# Mutating a minibinder against Maricaulis curlin

The target is a curlin from Maricaulis, possibly one domain of the full protein.

Target sequence: MTFSKMMLAGAALASIAFAAGEADAQSRSRVSVEQSGYGNMVEGRFDGWRNRARIAQRGDQNAAAARQDGYRNRLDIRQQGYDNWQDVLQAGLANRALTRQFGDNLTGSVYQSGNGNLVGVAQVGEGHTANTVQEGNGNILGVLQIGSGQHTTYHQIGDGNADIVVQFGWD

The site is a largely hydrophobic sheet surface and its edge strand, bordered by polar residues and loops. The 67-residue minibinder lays its first strand along that edge and two helices across the surface.

Starting binder: EKYKYKFVFKNKKDAEKFIEFIINLQELAAKLEKKGGKKKYIKIIEKDFYLFAKKFKDFKIYKKKIK

This is the structural model for those sequences.
Amino acid sequence: MTFSKMMLAGAALASIAFAAGEADAQSRSRVSVEQSGYGNMVEGRFDGWRNRARIAQRGDQNAAAARQDGYRNRLDIRQQGYDNWQDVLQAGLANRALTRQFGDNLTGSVYQSGNGNLVGVAQVGEGHTANTVQEGNGNILGVLQIGSGQHTTYHQIGDGNADIVVQFGWD
Amino acid sequence: EKYKYKFVFKNKKDAEKFIEFIINLQELAAKLEKKGGKKKYIKIIEKDFYLFAKKFKDFKIYKKKIK
């Protein structure tokens, strides 16, 4: 991946980079990006069929990197605030990722490999980091971070696991 | 002080309900930010989470104090 962050001269600027996969009328993947504010960036690669991606950025200097490789995967990234980073990689069948960042300096990374995995990550406040990995089938993971400076890395391996991690705290 | 809670669910439907609650947090936070500052909406979300969590009976909670 050779995408680089660049600030172009002028009014509020945003950049979108996609690597298009093959599409036809019956199997087209759908990608929707909404950007509001200054310096927001989206990088994406969508390989395979019938994947769906929604990315919404509001505020300044938010960055999202999304990759879907497979069939019927769904992702929904929403960022609001300043200098937030979200990375989502889905490989397989029918994985679903829903991420929400509200605040500043928030970092999220989602990796799903396998079939039918569901993850939801919500970060509210400042300076949180959430790294999640699901490897297997039918796993469900939720992460909620509220306050400031909360960090978690969570790895699900196997089938049918259902876990929620909640962190409250302020620096 | 900081605390970490881990909920391990016996059934997928309860975990899915928690995911849906988590997903709606940004909409609630945006609405509350228009009425108050960031610290005020965080307290409201924390209260709403505890009220929501009390509705569930079939899961294990692990609580750990973190640095």

All structures and outcomes here come from prediction, and none from experiment. Each mutant is compared with the working design, the best so far. Residues numbered up to 67 are the binder's, and all higher numbers are the target's.

## p.Val8Ile and p.Ala30Lys

What do larger side chains in the first strand and first helix do?

Result: The pair is predicted to be tolerated, with no clear change, and is not kept. Ile8, like valine, only grazes target Ala162 and Asp163. Lys30 rests on Phe102, which alanine hardly reached, without evident benefit.

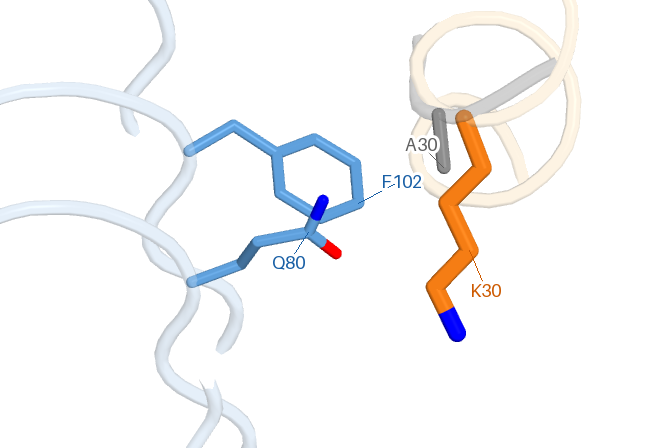
p.Ala30Lys near target Gln80 and Phe102, with the old side chain gray, the new one orange and target residues blue. Dashes in these pictures mark polar contacts in a single prediction; the description keeps to bonds found in a majority of the models.

## p.Ile19Ala

What follows from shortening this first-helix side chain?

Result: The mutant is predicted to bind far more weakly and is dropped. Ile19 lies against target Leu118 and Ile140, while alanine only brushes Ile164. The shorter side chain probably leaves a hydrophobic space unfilled.

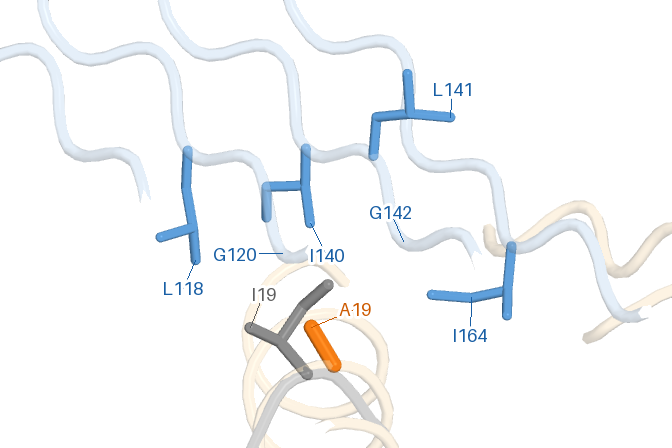
p.Ile19Ala with target Leu118, Ile140 and Ile164.

## p.Gln26Tyr

How does an aromatic ring fare further along that helix?

Result: The mutation is predicted to be advantageous, and this becomes the working design. Gln26 touches target Arg100 and Phe102 and hydrogen-bonds to the Gln101 backbone. Tyrosine trades that bond for packing against all three, so its broad ring probably covers the patch better.

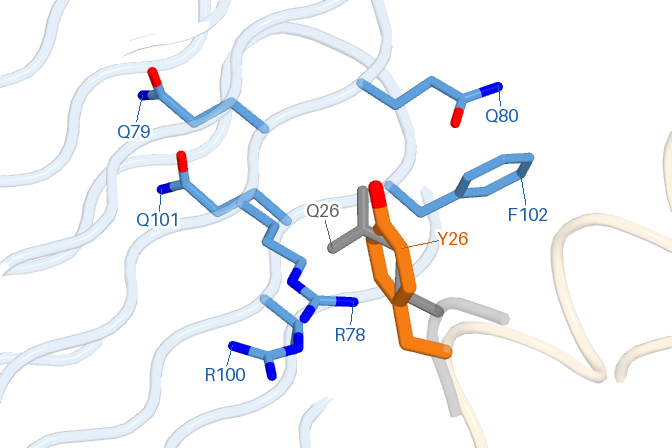
p.Gln26Tyr with target Arg100, Gln101 and Phe102.

## p.Phe7Gln and p.Phe9Val

What happens when both phenylalanines of the first strand are replaced?

Result: Much weaker binding is predicted, and neither mutation is kept. Phe7 and Phe9 make backbone hydrogen bonds to target Ile164 and Ala162, and both rings touch Ile164. The replacements lose those bonds and barely meet the target, suggesting that this end of the strand loosens.

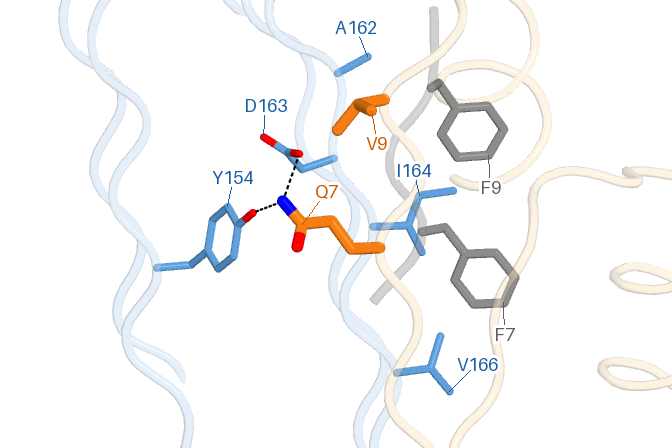
p.Phe7Gln and p.Phe9Val beside target Ala162, Ile164 and Val166.

## p.Glu27Met and p.Phe49Trp

What comes of a methionine in the first helix and a tryptophan in the second?

Result: Together they are predicted to be severely damaging and are discarded. Glu27 grazes target Arg78, whereas methionine has no lasting contact. Trp49 meets Val166 and Phe168, as phenylalanine does. Binder Lys2 and Tyr26 lose some contact, but the cause of so large a decline is unclear.

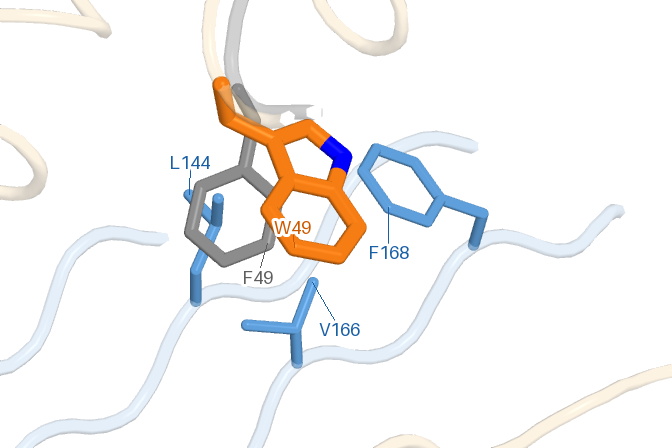
p.Phe49Trp with target Leu144, Val166 and Phe168.

## p.Phe7Asp and p.Lys12Met

How does the binder respond to an acid in its strand and one lysine fewer in its first helix?

Result: It is predicted to bind much more weakly, so the working design stays. The strand slips by two residues: Asp7 pairs with target Ala162 instead of Ile164 and sits near the like-charged Asp163. Met12 still touches Ile140 but loses lysine's hydrogen bond to the Gly138 backbone. Either mutation could contribute.

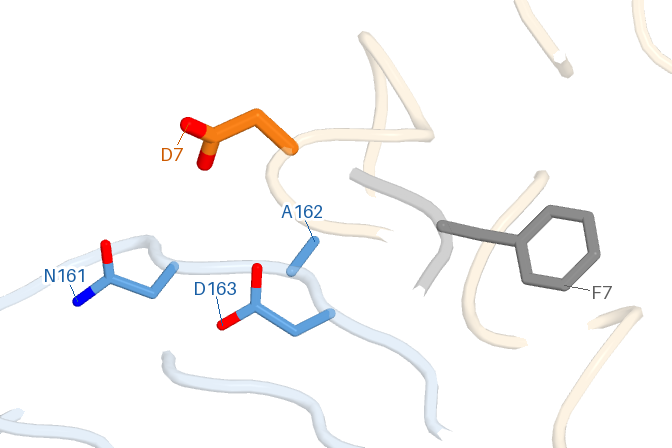
p.Phe7Asp near target Ala162 and Asp163, with the old binder overlaid on the new pose.

## p.Phe18Met

What if a flexible chain replaces this first-helix ring?

Result: The swap is predicted to be tolerated, leaving binding about the same, and is not adopted. Both side chains lean on target Ile164, so hydrophobic bulk seems sufficient here without a ring.

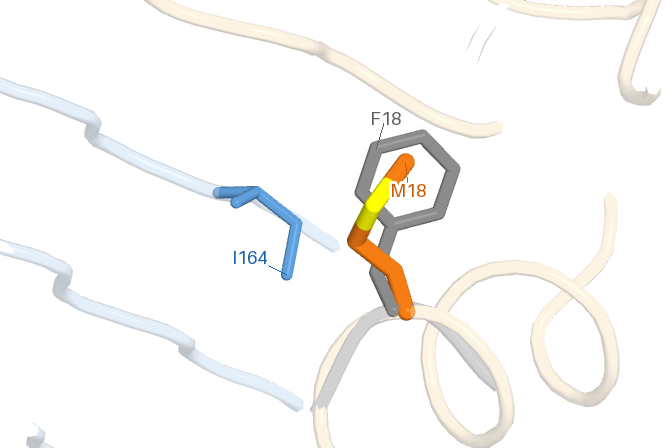
p.Phe18Met beside target Ile164.

## p.Phe7Lys, p.Glu33Pro and p.Glu46Trp

What is the effect of changing the strand and both helices at once?

Result: The combination is predicted to be damaging and is set aside. Lys7 keeps the backbone bond to target Ile164 but gives up packing there and on Val166. Pro33 loses glutamate's contact with Phe102 and may strain the helix. Trp46 extends from Phe168 to Ile146 and Val166, though its own effect cannot be separated.

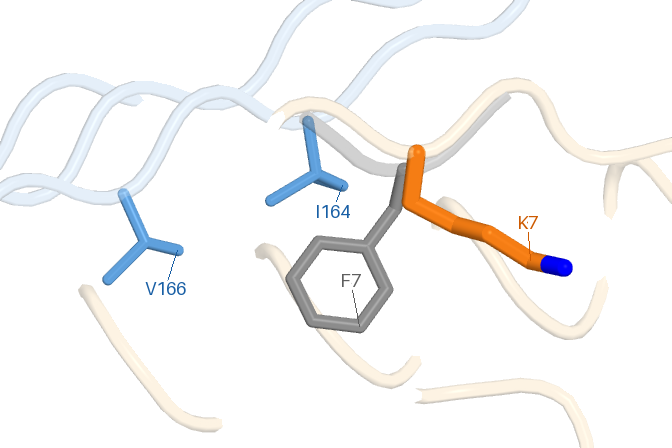
p.Phe7Lys with target Ile164 and Val166.

## p.Glu1Pro and p.Phe9Val

What do substitutions at both ends of the first strand bring?

Result: Binding is predicted to be far weaker, and both are left behind. Proline, which has no amide hydrogen, loses the backbone pairing of Glu1 with target Trp170. Val9 touches Ile164 but no longer pairs with Ala162. The strand may be fraying at both ends.

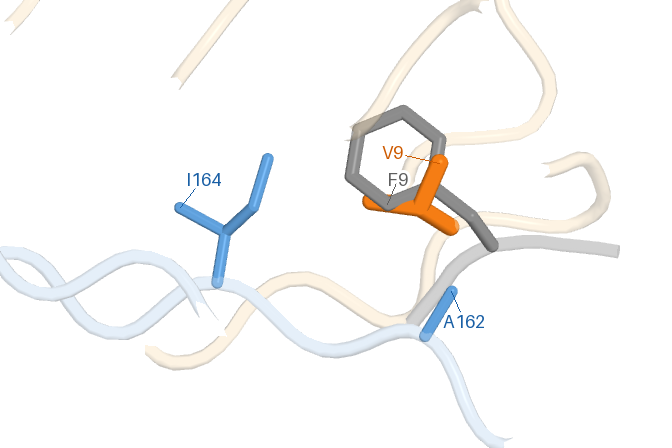
p.Phe9Val with target Ala162 and Ile164.

## p.Glu1Arg and p.Lys4Gln

How do two polar swaps early in the strand turn out?

Result: This mutant is predicted to bind more tightly and becomes the working design. Gln4 still lies on target Val165 and Gln167, but hydrogen-bonds to Gln167 where lysine bonded to Thr152. Arg1 loses the backbone pairing with Trp170. The two neighbouring amides may suit each other, but neither mutation is tested alone.

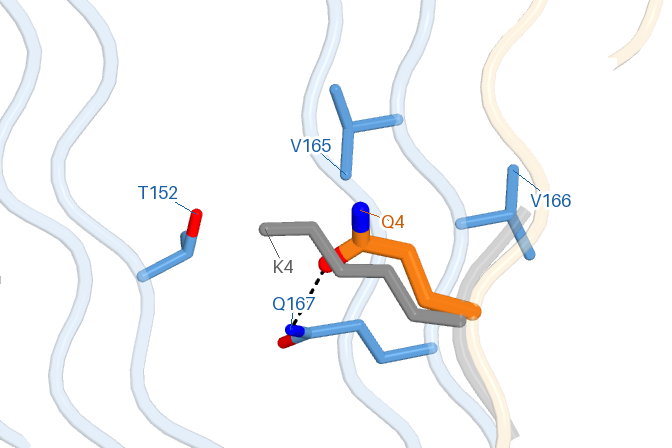
p.Lys4Gln with target Thr152, Val165 and Gln167.

## p.Phe7Leu, p.Ile22Asn and p.Lys43Leu

What results from two new leucines and a first-helix asparagine?

Result: The trio is predicted to be advantageous and is carried forward. Leu43 reaches target Trp170, where lysine had no stable contact, and Arg1 now pairs with that residue's backbone. Leu7 keeps its backbone bond to Ile164 and Asn22 stays against Leu144, though both stop packing on Ile164. Better coverage of Trp170 may explain the gain, but no single mutation can be credited.

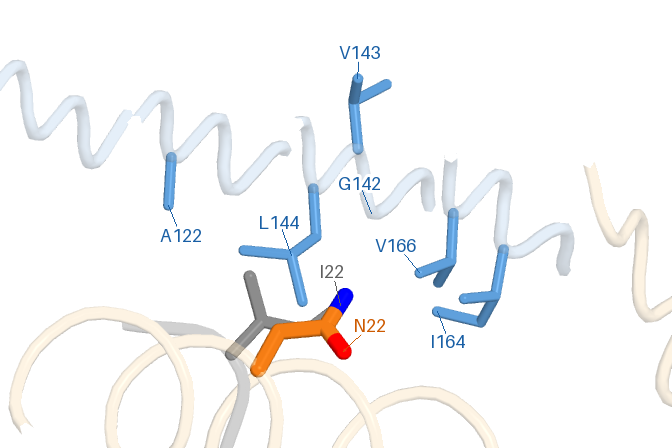
p.Ile22Asn with target Leu144, Ile164 and Val166.

## p.Ile42Thr and p.Ile45Val

What happens when two second-helix isoleucines shrink?

Result: The pair is predicted to be highly damaging and is not retained. Ile42 nestles among target Ile146, Phe168 and Trp170, and Ile45 also touches Phe168. The mutant cannot be placed reliably on the target, so its contacts are unknown.

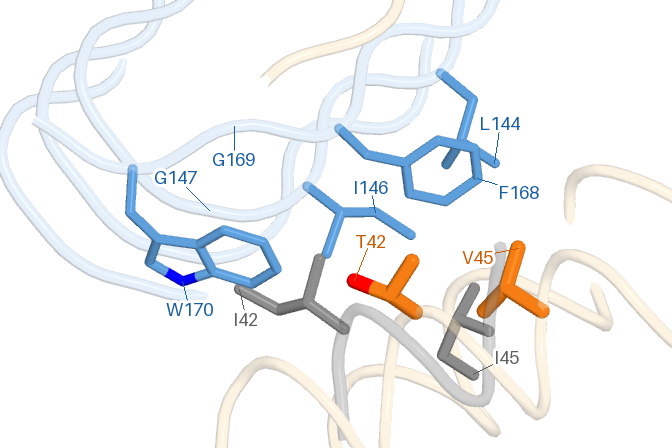
p.Ile42Thr and p.Ile45Val near target Ile146, Phe168 and Trp170.

## p.Ile42Thr

And what does the threonine do alone?

Result: Far weaker binding is again predicted, and the mutant is dropped. Its placement is also uncertain, so this mutation suffices without p.Ile45Val. A small hydroxyl-bearing side chain probably suits the hydrophobic cluster of target Ile146, Phe168 and Trp170 poorly.

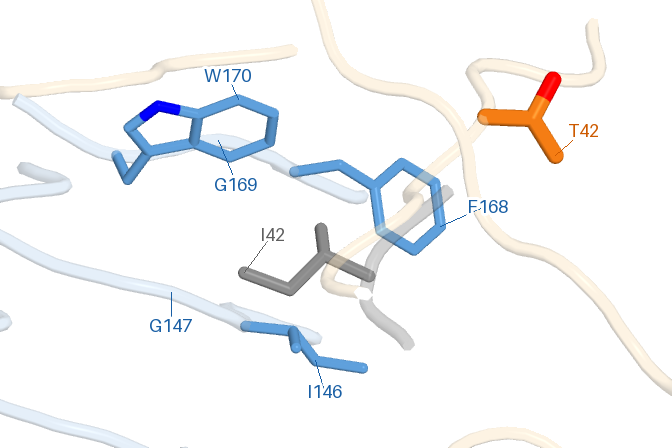
p.Ile42Thr near target Ile146, Phe168 and Trp170, with the mutant overlaid on the earlier pose.

## p.Lys2Leu, p.Lys12Phe and p.Ala29Ile

How do three more hydrophobic side chains fare in the strand and first helix?

Result: They are predicted to be very damaging and are not kept. In the working design, Lys2 forms a salt bridge with target Asp171 and bonds to the Gly149 backbone, Lys12 bonds to the Gly138 backbone, and Ala29 fits against Val124 and Ile146. No dependable binding arrangement emerges for the mutant, so lost polar bonds and crowding are only possible causes.

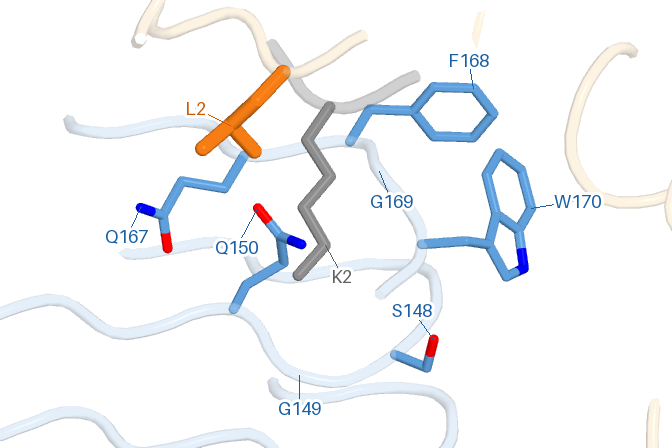
p.Lys2Leu near target Gly149, Gln150 and Trp170.

## p.Lys2Leu, p.Tyr5Leu and p.Ile42Val

What about two strand leucines with a valine in the second helix?

Result: This mutant is predicted to bind much more weakly and is discarded. Leu2 loses lysine's bonds to target Gly149 and Asp171. Leu5 keeps its backbone pairing but packs against Val166 instead of Phe168, while Val42 retains isoleucine's partners. Losing the lysine is a plausible cause, though it is never tested alone.

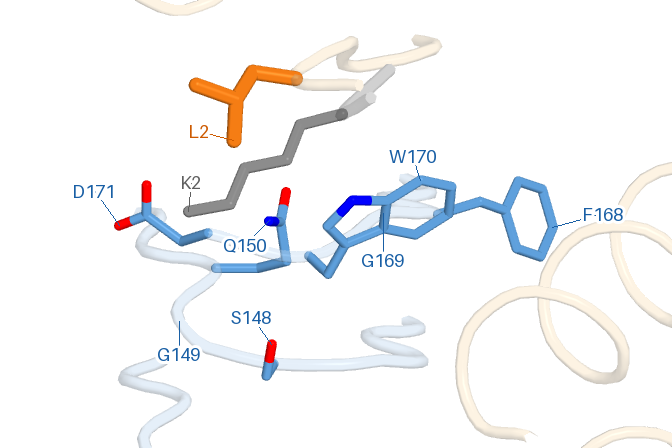
p.Lys2Leu with target Gly149, Trp170 and Asp171.

## p.Leu7Val, p.Ile23Asp and p.Tyr26Asn

What follows from a strand valine and two small polar residues in the first helix?

Result: The set is predicted to be strongly damaging, and the working design stands. There, Leu7 pairs with target Ile164 and Ile23 skims Arg100 and Ala122, while Tyr26 spans Arg100 to Phe102 and Ala122 to Val124. The mutant's position is unresolved. Losing the ring may matter, but the other mutations could too.

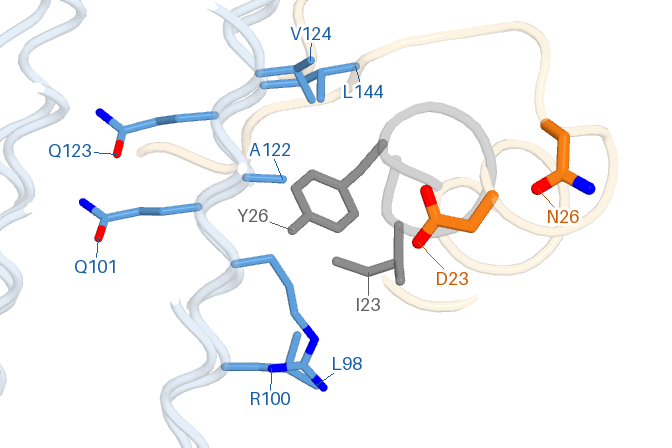
p.Tyr26Asn and p.Ile23Asp near target Arg100, Gln101 and Val124, with the mutant overlaid on the earlier pose.

## The overall best design

The best design carries p.Glu1Arg, p.Lys4Gln, p.Phe7Leu, p.Ile22Asn, p.Gln26Tyr and p.Lys43Leu. It is predicted to bind far more tightly than the start, with a confidently modelled interface.

Final binder: RKYQYKLVFKNKKDAEKFIEFNINLYELAAKLEKKGGKKKYILIIEKDFYLFAKKFKDFKIYKKKIK

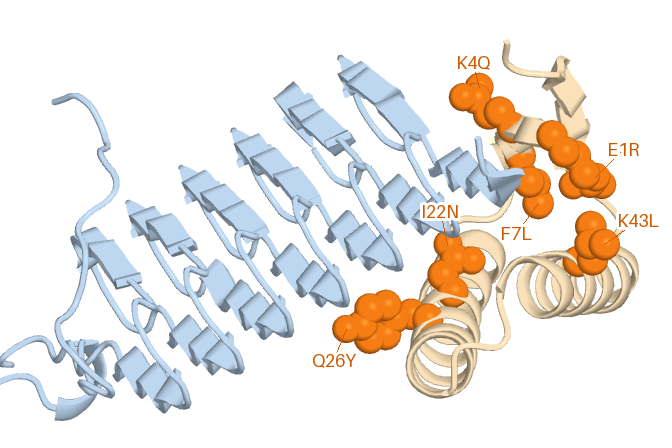
The final complex, with the target pale blue, the binder pale orange and side chains that differ from the start as orange spheres.

## What this target wants

The predictions favor a binder strand paired along target Ala162 to Trp170, with hydrophobic helix faces covering the adjoining sheet. Single mutations give the clearest support: Ile19 against target Leu118, Tyr26 across Arg100 to Phe102, and Ile42 among Ile146, Phe168 and Trp170. Binder position 18 accepts phenylalanine or methionine.

Combined mutations less firmly favor Lys2 and Lys12 for bonds to target loops, Gln4 beside Gln167, leucine or phenylalanine at 7, Phe9 on Ile164, and Leu43 on Trp170.

The predictions argue against alanine at binder position 19 and threonine at 42. More tentatively, they suggest avoiding polar or charged residues at 7, valine at 9, leucine at 2, and prolines in the binding strand or first helix.